The target is an Lrp/AsnC ligand binding domain-containing protein from Candidatus Nitrosotenuis chungbukensis. Its site is a largely hydrophobic sheet face, with an exposed strand edge and flanking loops.

Target sequence: MSESGPTMFVLISCTDGETGKTIEHLQKISSVKEIRSTDGLYDIIIKVESKTDEEFKHMFNHKIRSLDSIKYTMTLEAIDSTTY

Starting binder: MKKLRKLKLIFTVPYDEEKYNKVKEALEKIKKEMKKKGIEVSVEIRKMKEKGDPILRIEKLVVRILNFEKKSKDEIFWAIAELIALYFAKIFLQ

Backbone model:
Amino acid sequence: MSESGPTMFVLISCTDGETGKTIEHLQKISSVKEIRSTDGLYDIIIKVESKTDEEFKHMFNHKIRSLDSIKYTMTLEAIDSTTY
Amino acid sequence: MKKLRKLKLIFTVPYDEEKYNKVKEALEKIKKEMKKKGIEVSVEIRKMKEKGDPILRIEKLVVRILNFEKKSKDEIFWAIAELIALYFAKIFLQ
């Protein structure tokens, strides 16, 4: 996990009353490095550090998108500020 | 609350009338709502010629908004608002 790879910020909106349970599930995912509760349309923002784009997509589809407690998400792909 | 904080936000979008207007609307709402929270947002919109998802810059934080065409103005507004709040809290910049 010390190796460089894609960094994603995923904003997550949960079904009412499900934010706590959703956080508990997210805490078990090794690529999820930070979890924060938020206010507004989204309830949770996570920082995900994966070794590859494929690893991120696999985790996202199987561990996040599969949760019934999640209504919708938005993914923000981190870009190296020196190249842009 | 807190003293007024200032933030410069740069949003780079393709020349596409619908995407450009969606960004402008979301950013106007951001300026109004952040001012209520003691954050003065200055906004620069840059245009890019290439197709692709737009890019949001807050100082050293640079992100691409994936699948932007599928997102509503409200989703975009709140994503920007949440990132601004976290940027000032320095939670994801350490």
């Amino acid at each position: 996990m010390s190796e460089s790879g894609p960094t994603m910020f995923v904003l997550i909106s949960c079904t009412d009353g499900e934010t706590g349970k959703t956080i508990e599930h997210l805490q078990k995912i090794s690529s999820v490095k930070e979890i924060r509760s938020t206010d507004g349309l989204y309830d949770i923002i996570i920082k995900v550090e994966s070794k590859t784009d494929e690893e991120f997509k696999h985790m996202f589809n199987h561990k996040i998108r599969s949760l019934d407690s999640i209504k919708y998400t938005m993914t923000l792909e981190a870009i190296d500020s020196t190249t842009y | 609350m807190k003293k007024l904080r200032k933030l410069k936000l740069i949003f780079t979008v393709p020349y596409d009338e619908e995407k450009y207007n969606k960004v402008k609307e979301a950013l106007e709402k951001i300026k109004k709502e952040m001012k209520k929270k003691g954050i003065e947002v200055s906004v620069e919109i840059r245009k890019m010629k290439e197709k692709g998802d737009p890019i949001l810059r807050i100082e050293k934080l640079v992100v691409r908004i994936l699948n932007f065409e599928k997102k509503s103005k409200d989703e975009i507004f709140w994503a920007i608002a949440e990132l601004i709040a976290l940027y000032f809290a320095k939670i994801f910049l350490q």

The starting binder paired its fourth strand and the following loop with target residues T75 to I79, and laid its second helix across the sheet. All structures and outcomes here are predictions, untested by experiment. Each trial mutated the best binder so far, called the template, and was compared with it.

## Trial 1: E75Q/A79Q

E75Q/A79Q, in the second helix, scored far below the template. Binder E75 had contacted target L41 and Y42, and binder A79 had rested on target M74. No reliable pose emerged for the variant, and this pair alone could not show which mutation was responsible.

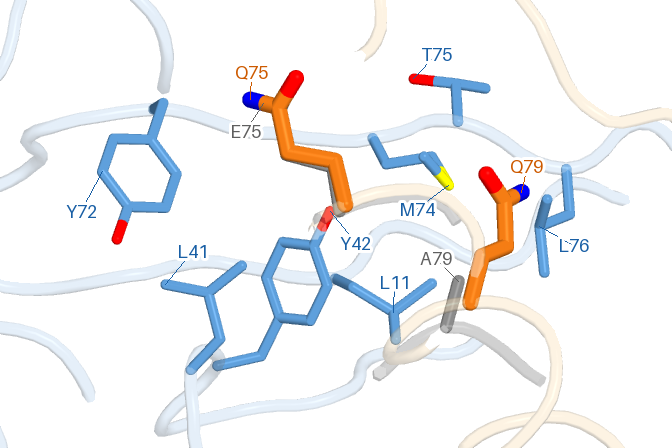
A79Q/E75Q laid onto the earlier pose near target L41, Y42 and M74, with old side chains gray, new ones orange and target residues blue. Throughout, dashed lines are the polar contacts of just the one model drawn; only those that persist from model to model count as bonds in the text.

## Trial 2: E75Q

E75Q alone scored level with the template. The glutamine only grazed target Y42 and M74, so the glutamate's packing and hydrogen bond appeared dispensable. That pointed to A79Q, alone or in combination, in the previous trial: a longer polar side chain may fit poorly where alanine met the target's methionine.

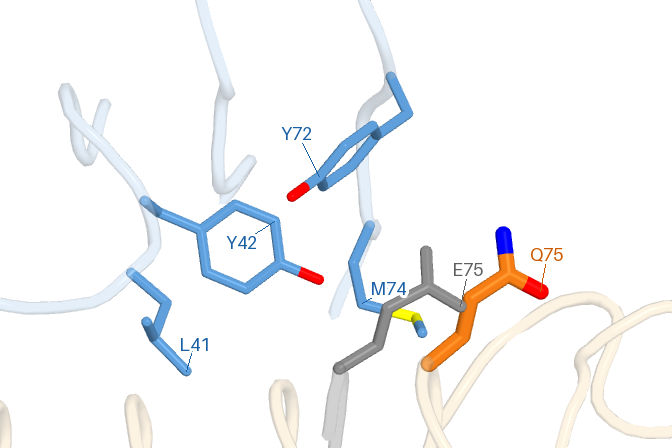
E75Q with target L41, Y42, Y72 and M74.

## Trial 3: I65V/I76T

I65V/I76T gave a predicted loss. On the fourth strand, valine still packed on target M74 and L76, while the helix threonine lost isoleucine's faint touch on M74. Binder L61 and V63 also left target F9, though binder L86 reached it. Trimming two neighboring hydrophobic side chains may have loosened the packing.

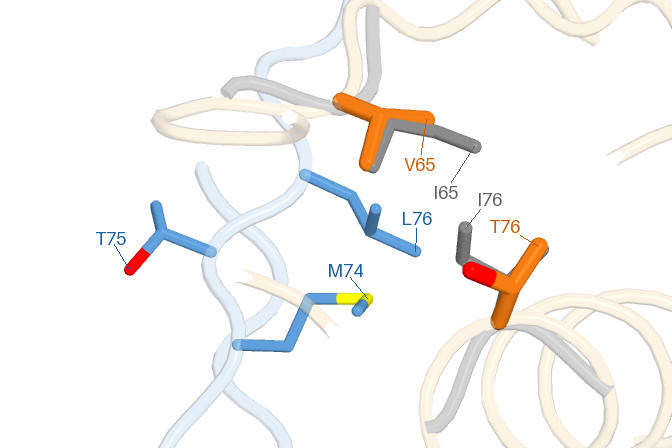
I65V/I76T with target M74, T75 and L76.

## Trial 4: R64S/L66Q

With R64S/L66Q came a large predicted loss. Both binder positions kept their backbone hydrogen bonds, but the pose shifted. Serine gave up arginine's salt bridge to target E77 and its packing on I79, and glutamine no longer covered E77 as leucine had. Backbone pairing apparently needed support from side chains along this edge.

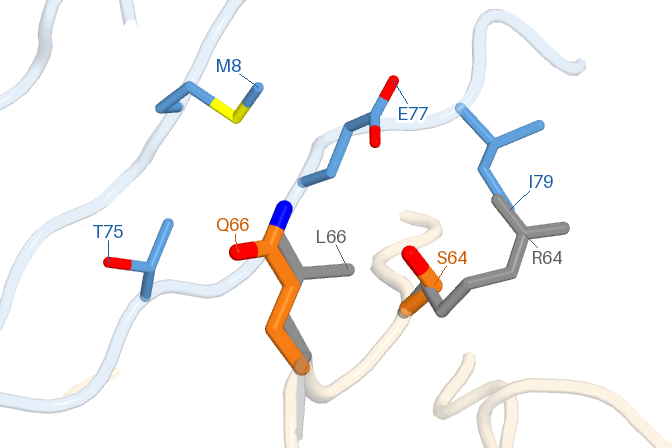
R64S/L66Q with target M8, T75, E77 and I79.

## Trial 5: I55K

I55K, in the third strand, scored below the template. Isoleucine had packed on target I79 and Y84, whereas lysine reached only I79, and binder R57 lost its hydrogen bond to the Y84 backbone. A branched hydrophobic side chain probably held the target's tail better than a flexible, charged one.

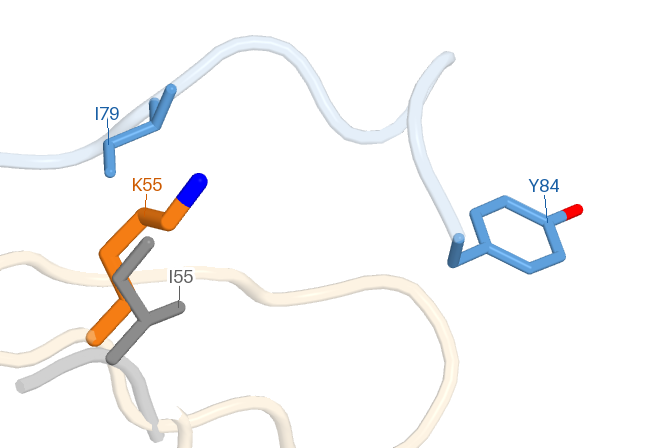
I55K with target I79 and Y84.

## Trial 6: I91L

I91L made no appreciable difference to the prediction. Either side chain in this binder loop packed on target R36, suggesting that the contact tolerated a change in branching. Binder L86 picked up target F9 without evident benefit.

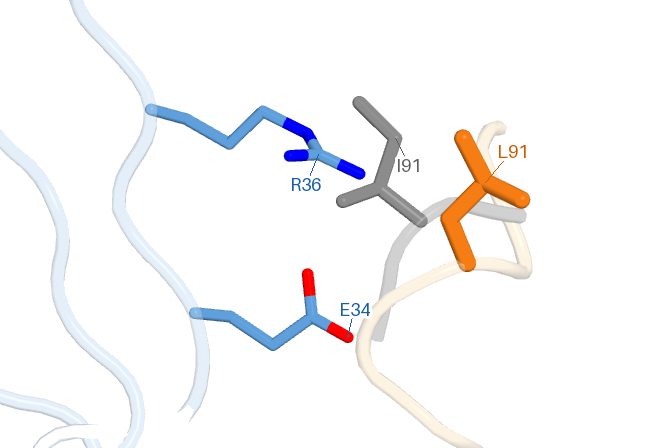
I91L with target E34 and R36.

## Trial 7: R57P

R57P scored far below the template. The third-strand arginine had hydrogen bonded to the backbone of target Y84, and with proline the complex could not be placed confidently. Proline also lacks a backbone NH and fits poorly in strands, so the damage may have extended to the binder's own sheet.

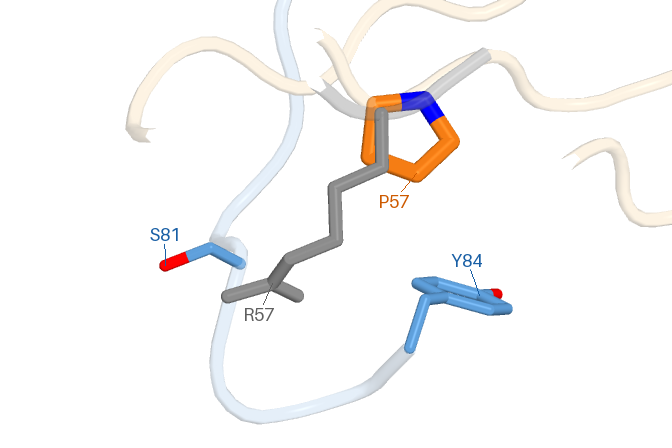
R57P with target S81 and Y84.

## Trial 8: I65Q

I65Q produced a large predicted loss. Isoleucine had packed on target M74 and L76; glutamine instead hydrogen bonded to T75. The strand pairing slipped by two residues, with binder K60 now opposite target I79 and binder V62 opposite target E77, and binder I55 and R57 lost the tail. The hydrophobic side chain probably helped fix the register.

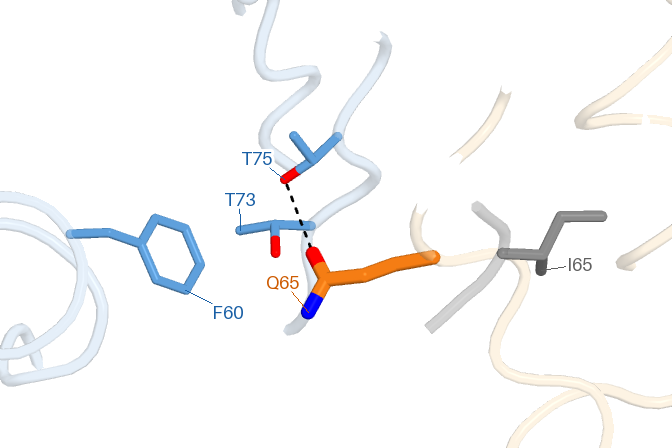
I65Q with target F60, T73 and T75, the old binder laid onto the new pose.

## Trial 9: D74V/E82M

The helix pair D74V/E82M left the prediction essentially unchanged. Binder D74 had only brushed target L41, and valine made no lasting contact. Methionine kept the glutamate's packing on target T38 but lost L11. Neither negative charge appeared essential.

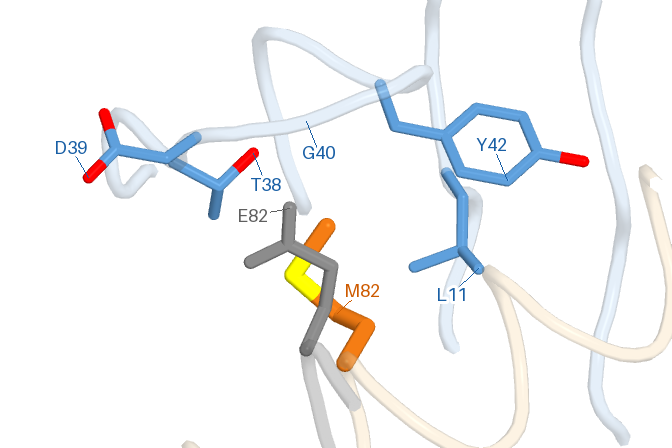
E82M with target L11, T38, D39, G40 and Y42.

## Trial 10: L61D/L66A

L61D/L66A scored below the template. Aspartate abandoned the fourth-strand contact with target F9, while alanine kept its backbone bond to target T75 but no longer reached E77. Binder L61 had also left F9 in trial 9 without penalty, so the new charge or the shorter side chain at 66 seemed likelier causes.

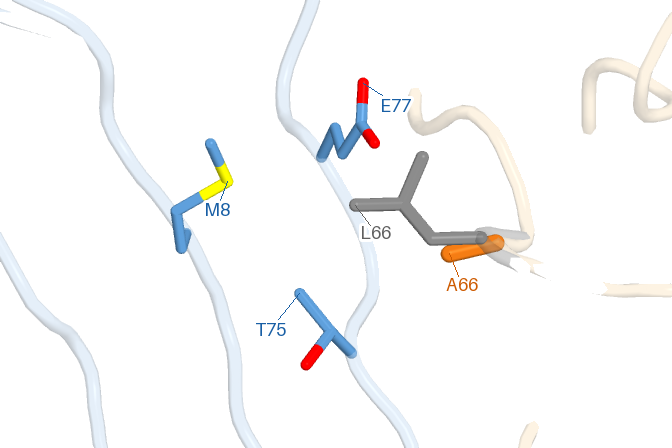
L66A with target M8, T75 and E77.

## Trial 11: V62K/R64K

A large predicted loss followed V62K/R64K. Binder V62 and R64 had paired with target I79 and E77, respectively, and both had packed on I79. The variant yielded no dependable pose. Lysine retains arginine's charge, so side-chain shape or valine's preference for strands may have mattered, though neither mutation was isolated.

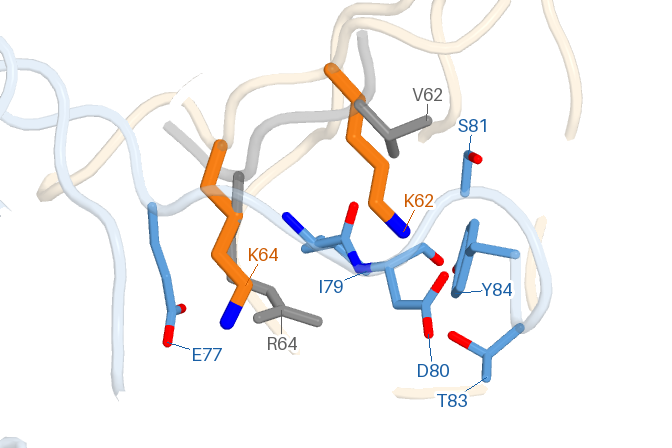
V62K/R64K laid onto the earlier pose near target E77, I79 and S81.

## Trial 12: D74Y/A79E

D74Y/A79E registered a predicted loss. Tyrosine found no stable partner, and glutamate still packed on target M74, but binder L61 and V63 left target F9 and binder L66 left E77. As with glutamine at binder position 79, a larger polar group may have disturbed the helix's seating, although the tyrosine could have contributed.

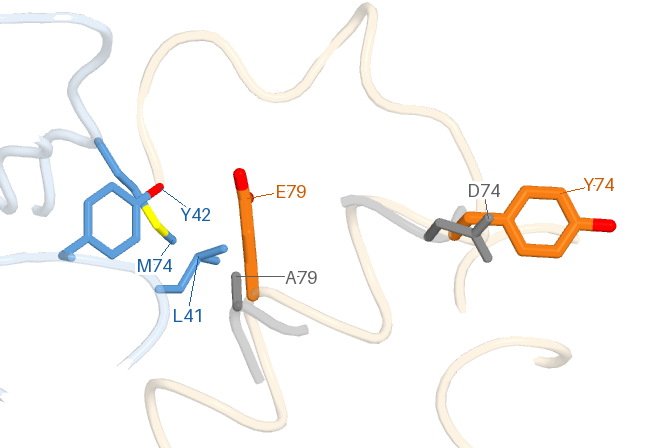
A79E/D74Y with target L41, Y42 and M74, the old binder laid onto the new pose.

## Trial 13: E82R

E82R scored below the template. Arginine kept the packing on target L11 and T38 and added I45, hydrogen bonds to T38 and the D39 backbone, and a salt bridge to D39. However, binder L83 lost target L76, and binder L61 lost F9. Accommodating this bulky group may have cost more in packing than its polar contacts returned.

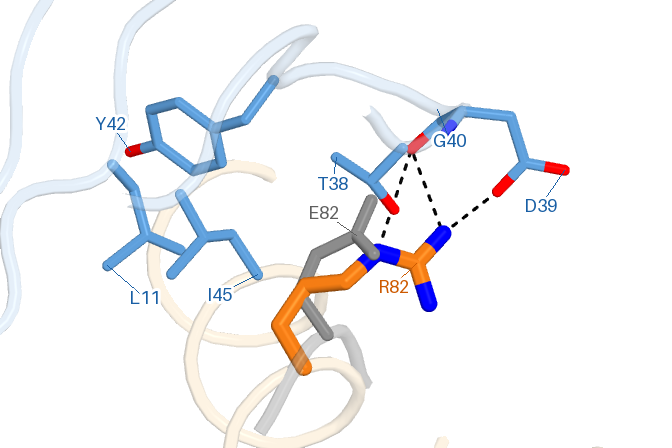
E82R with target L11, T38, D39 and I45.

## Trial 14: V63L

V63L scored far above the template and replaced it. Like valine, the fourth-strand leucine packed on target F9 and L76, but it touched A78 instead of E77. Binder F92 added target I35 and I46, and binder L93 reached F9 as L61 left it. The gain may have come from the binder settling differently across the sheet.

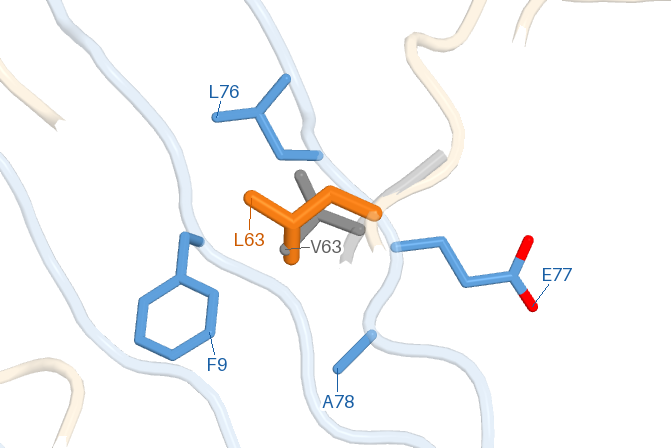
V63L with target F9, L76, E77 and A78.

## Trial 15: E75V/E82F

On the new template, E75V/E82F brought a large predicted loss. The two helix glutamates had contacted target L41 and Y42, and L11 and T38, respectively, and no convincing pose remained. Valine is a poor helix former and phenylalanine is rigid and bulky, so either could have upset the fit.

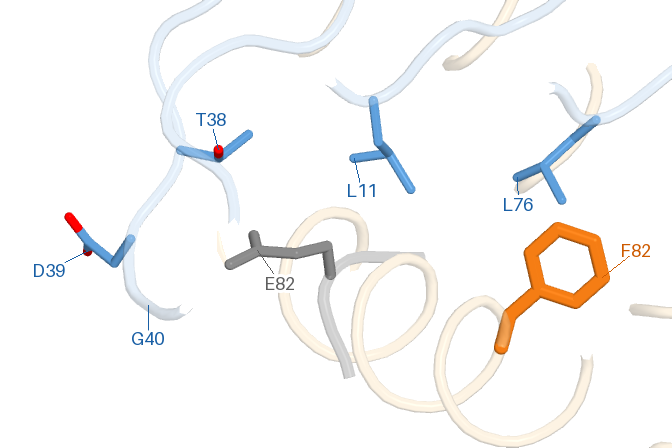
E82F laid onto the earlier pose near target L11, T38, D39 and G40.

## Trial 16: K71H/E82Q

K71H/E82Q delivered a predicted gain, and both mutations were carried forward. The loop histidine still packed on target M74 but lost lysine's hydrogen bond to the T73 backbone. Glutamine left target L11, hydrogen bonded to T38 and the backbones of D39, L41 and Y42, and packed on G40 and Y42. A neutral amide both donates and accepts hydrogen bonds, which plausibly suited this loop, although the histidine's share remained unknown.

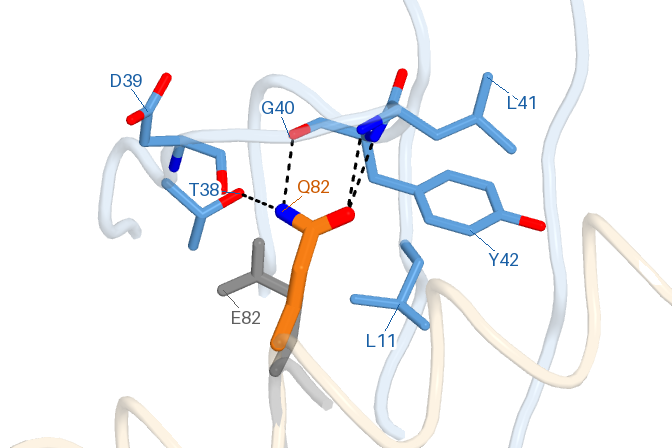
E82Q with target T38, D39, G40, L41 and Y42.

## Trial 17: R57V/L83E

R57V/L83E scored below the template. Valine barely reached target Y84, where arginine had supplied packing and a hydrogen bond. The helix glutamate still touched target L76, but put a charge against that hydrophobic side chain. Either change could have hurt, and binder F92 also withdrew from target I35 and I46.

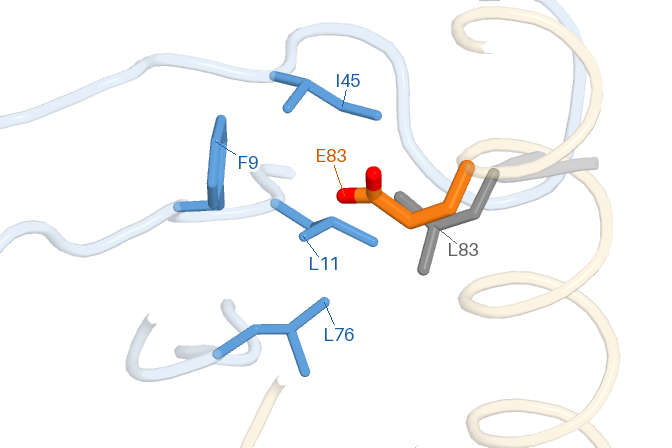
L83E with target F9, L11, I45 and L76.

## Trial 18: L63A

L63A came out about even with the template, which kept its leucine. Alanine retained target L76 but lost F9 and A78, while binder L61 returned to F9. With alanine matching leucine, bulk could not explain the earlier gain over valine. Removing valine's branch next to the backbone may have mattered, but the contacts did not settle this.

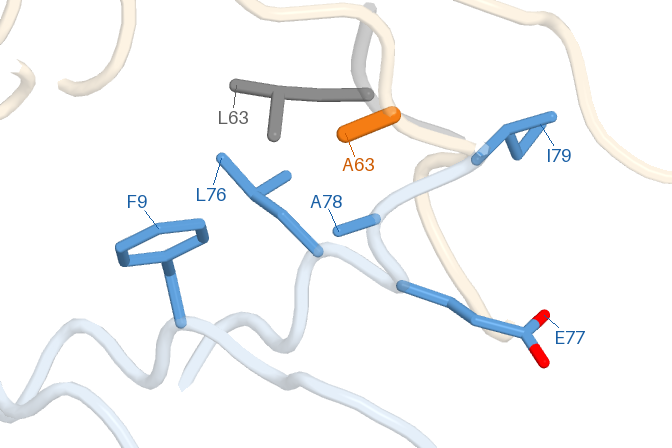
L63A with target F9, L76 and A78.

## Trial 19: Q82F

Q82F resulted in a predicted loss. Phenylalanine packed on target L11, T38 and I45 but could make none of glutamine's hydrogen bonds to the loop, and binder F92 again lost target I35 and I46. Hydrophobic packing apparently did not replace that polar network.

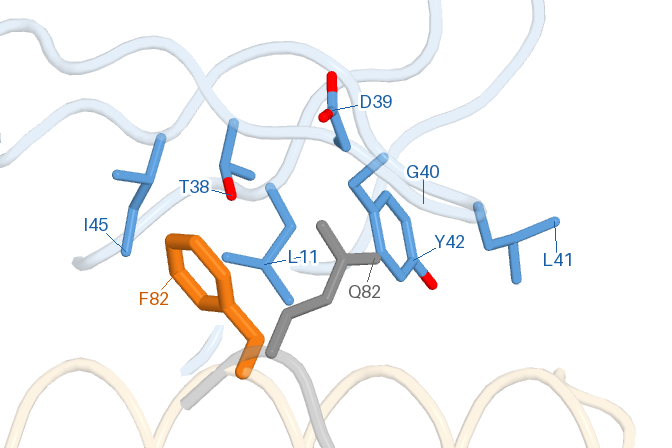
Q82F with target L11, T38, D39, Y42 and I45.

## The best design and what the target wants

The best design, from trial 16, carried V63L/K71H/E82Q and scored far above the start, with a confidently predicted interface.

Final binder: MKKLRKLKLIFTVPYDEEKYNKVKEALEKIKKEMKKKGIEVSVEIRKMKEKGDPILRIEKLVLRILNFEKHSKDEIFWAIAQLIALYFAKIFLQ

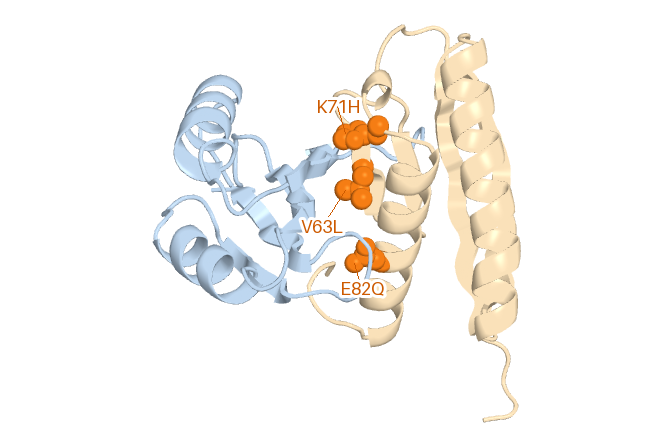
The final complex, with the target pale blue, the binder pale orange and side chains that differ from the start as orange spheres.

The predictions favored a strand paired with target T75, E77 and I79 and supported by binder V62, R64 and L66, with the arginine forming a salt bridge to E77. They favored hydrophobic I65 against target M74 and L76, and leucine or alanine over valine at binder position 63. At the target's tail, binder I55 and R57 supplied packing and a hydrogen bond around Y84.

On the binder helix, the better designs kept small A79 against target M74 and hydrophobic L83 against L76, and the best placed Q82 beside the target loop from T38 to Y42. Binder W78 and F92 made broad contacts with that loop and the sheet, but were never mutated.

The predictions argued against proline at binder position 57, lysine at 55, glutamine at 65, and arginine or phenylalanine at 82. Paired mutations also cautioned against larger polar residues at 79 and against replacing the side chains that supported the strand edge.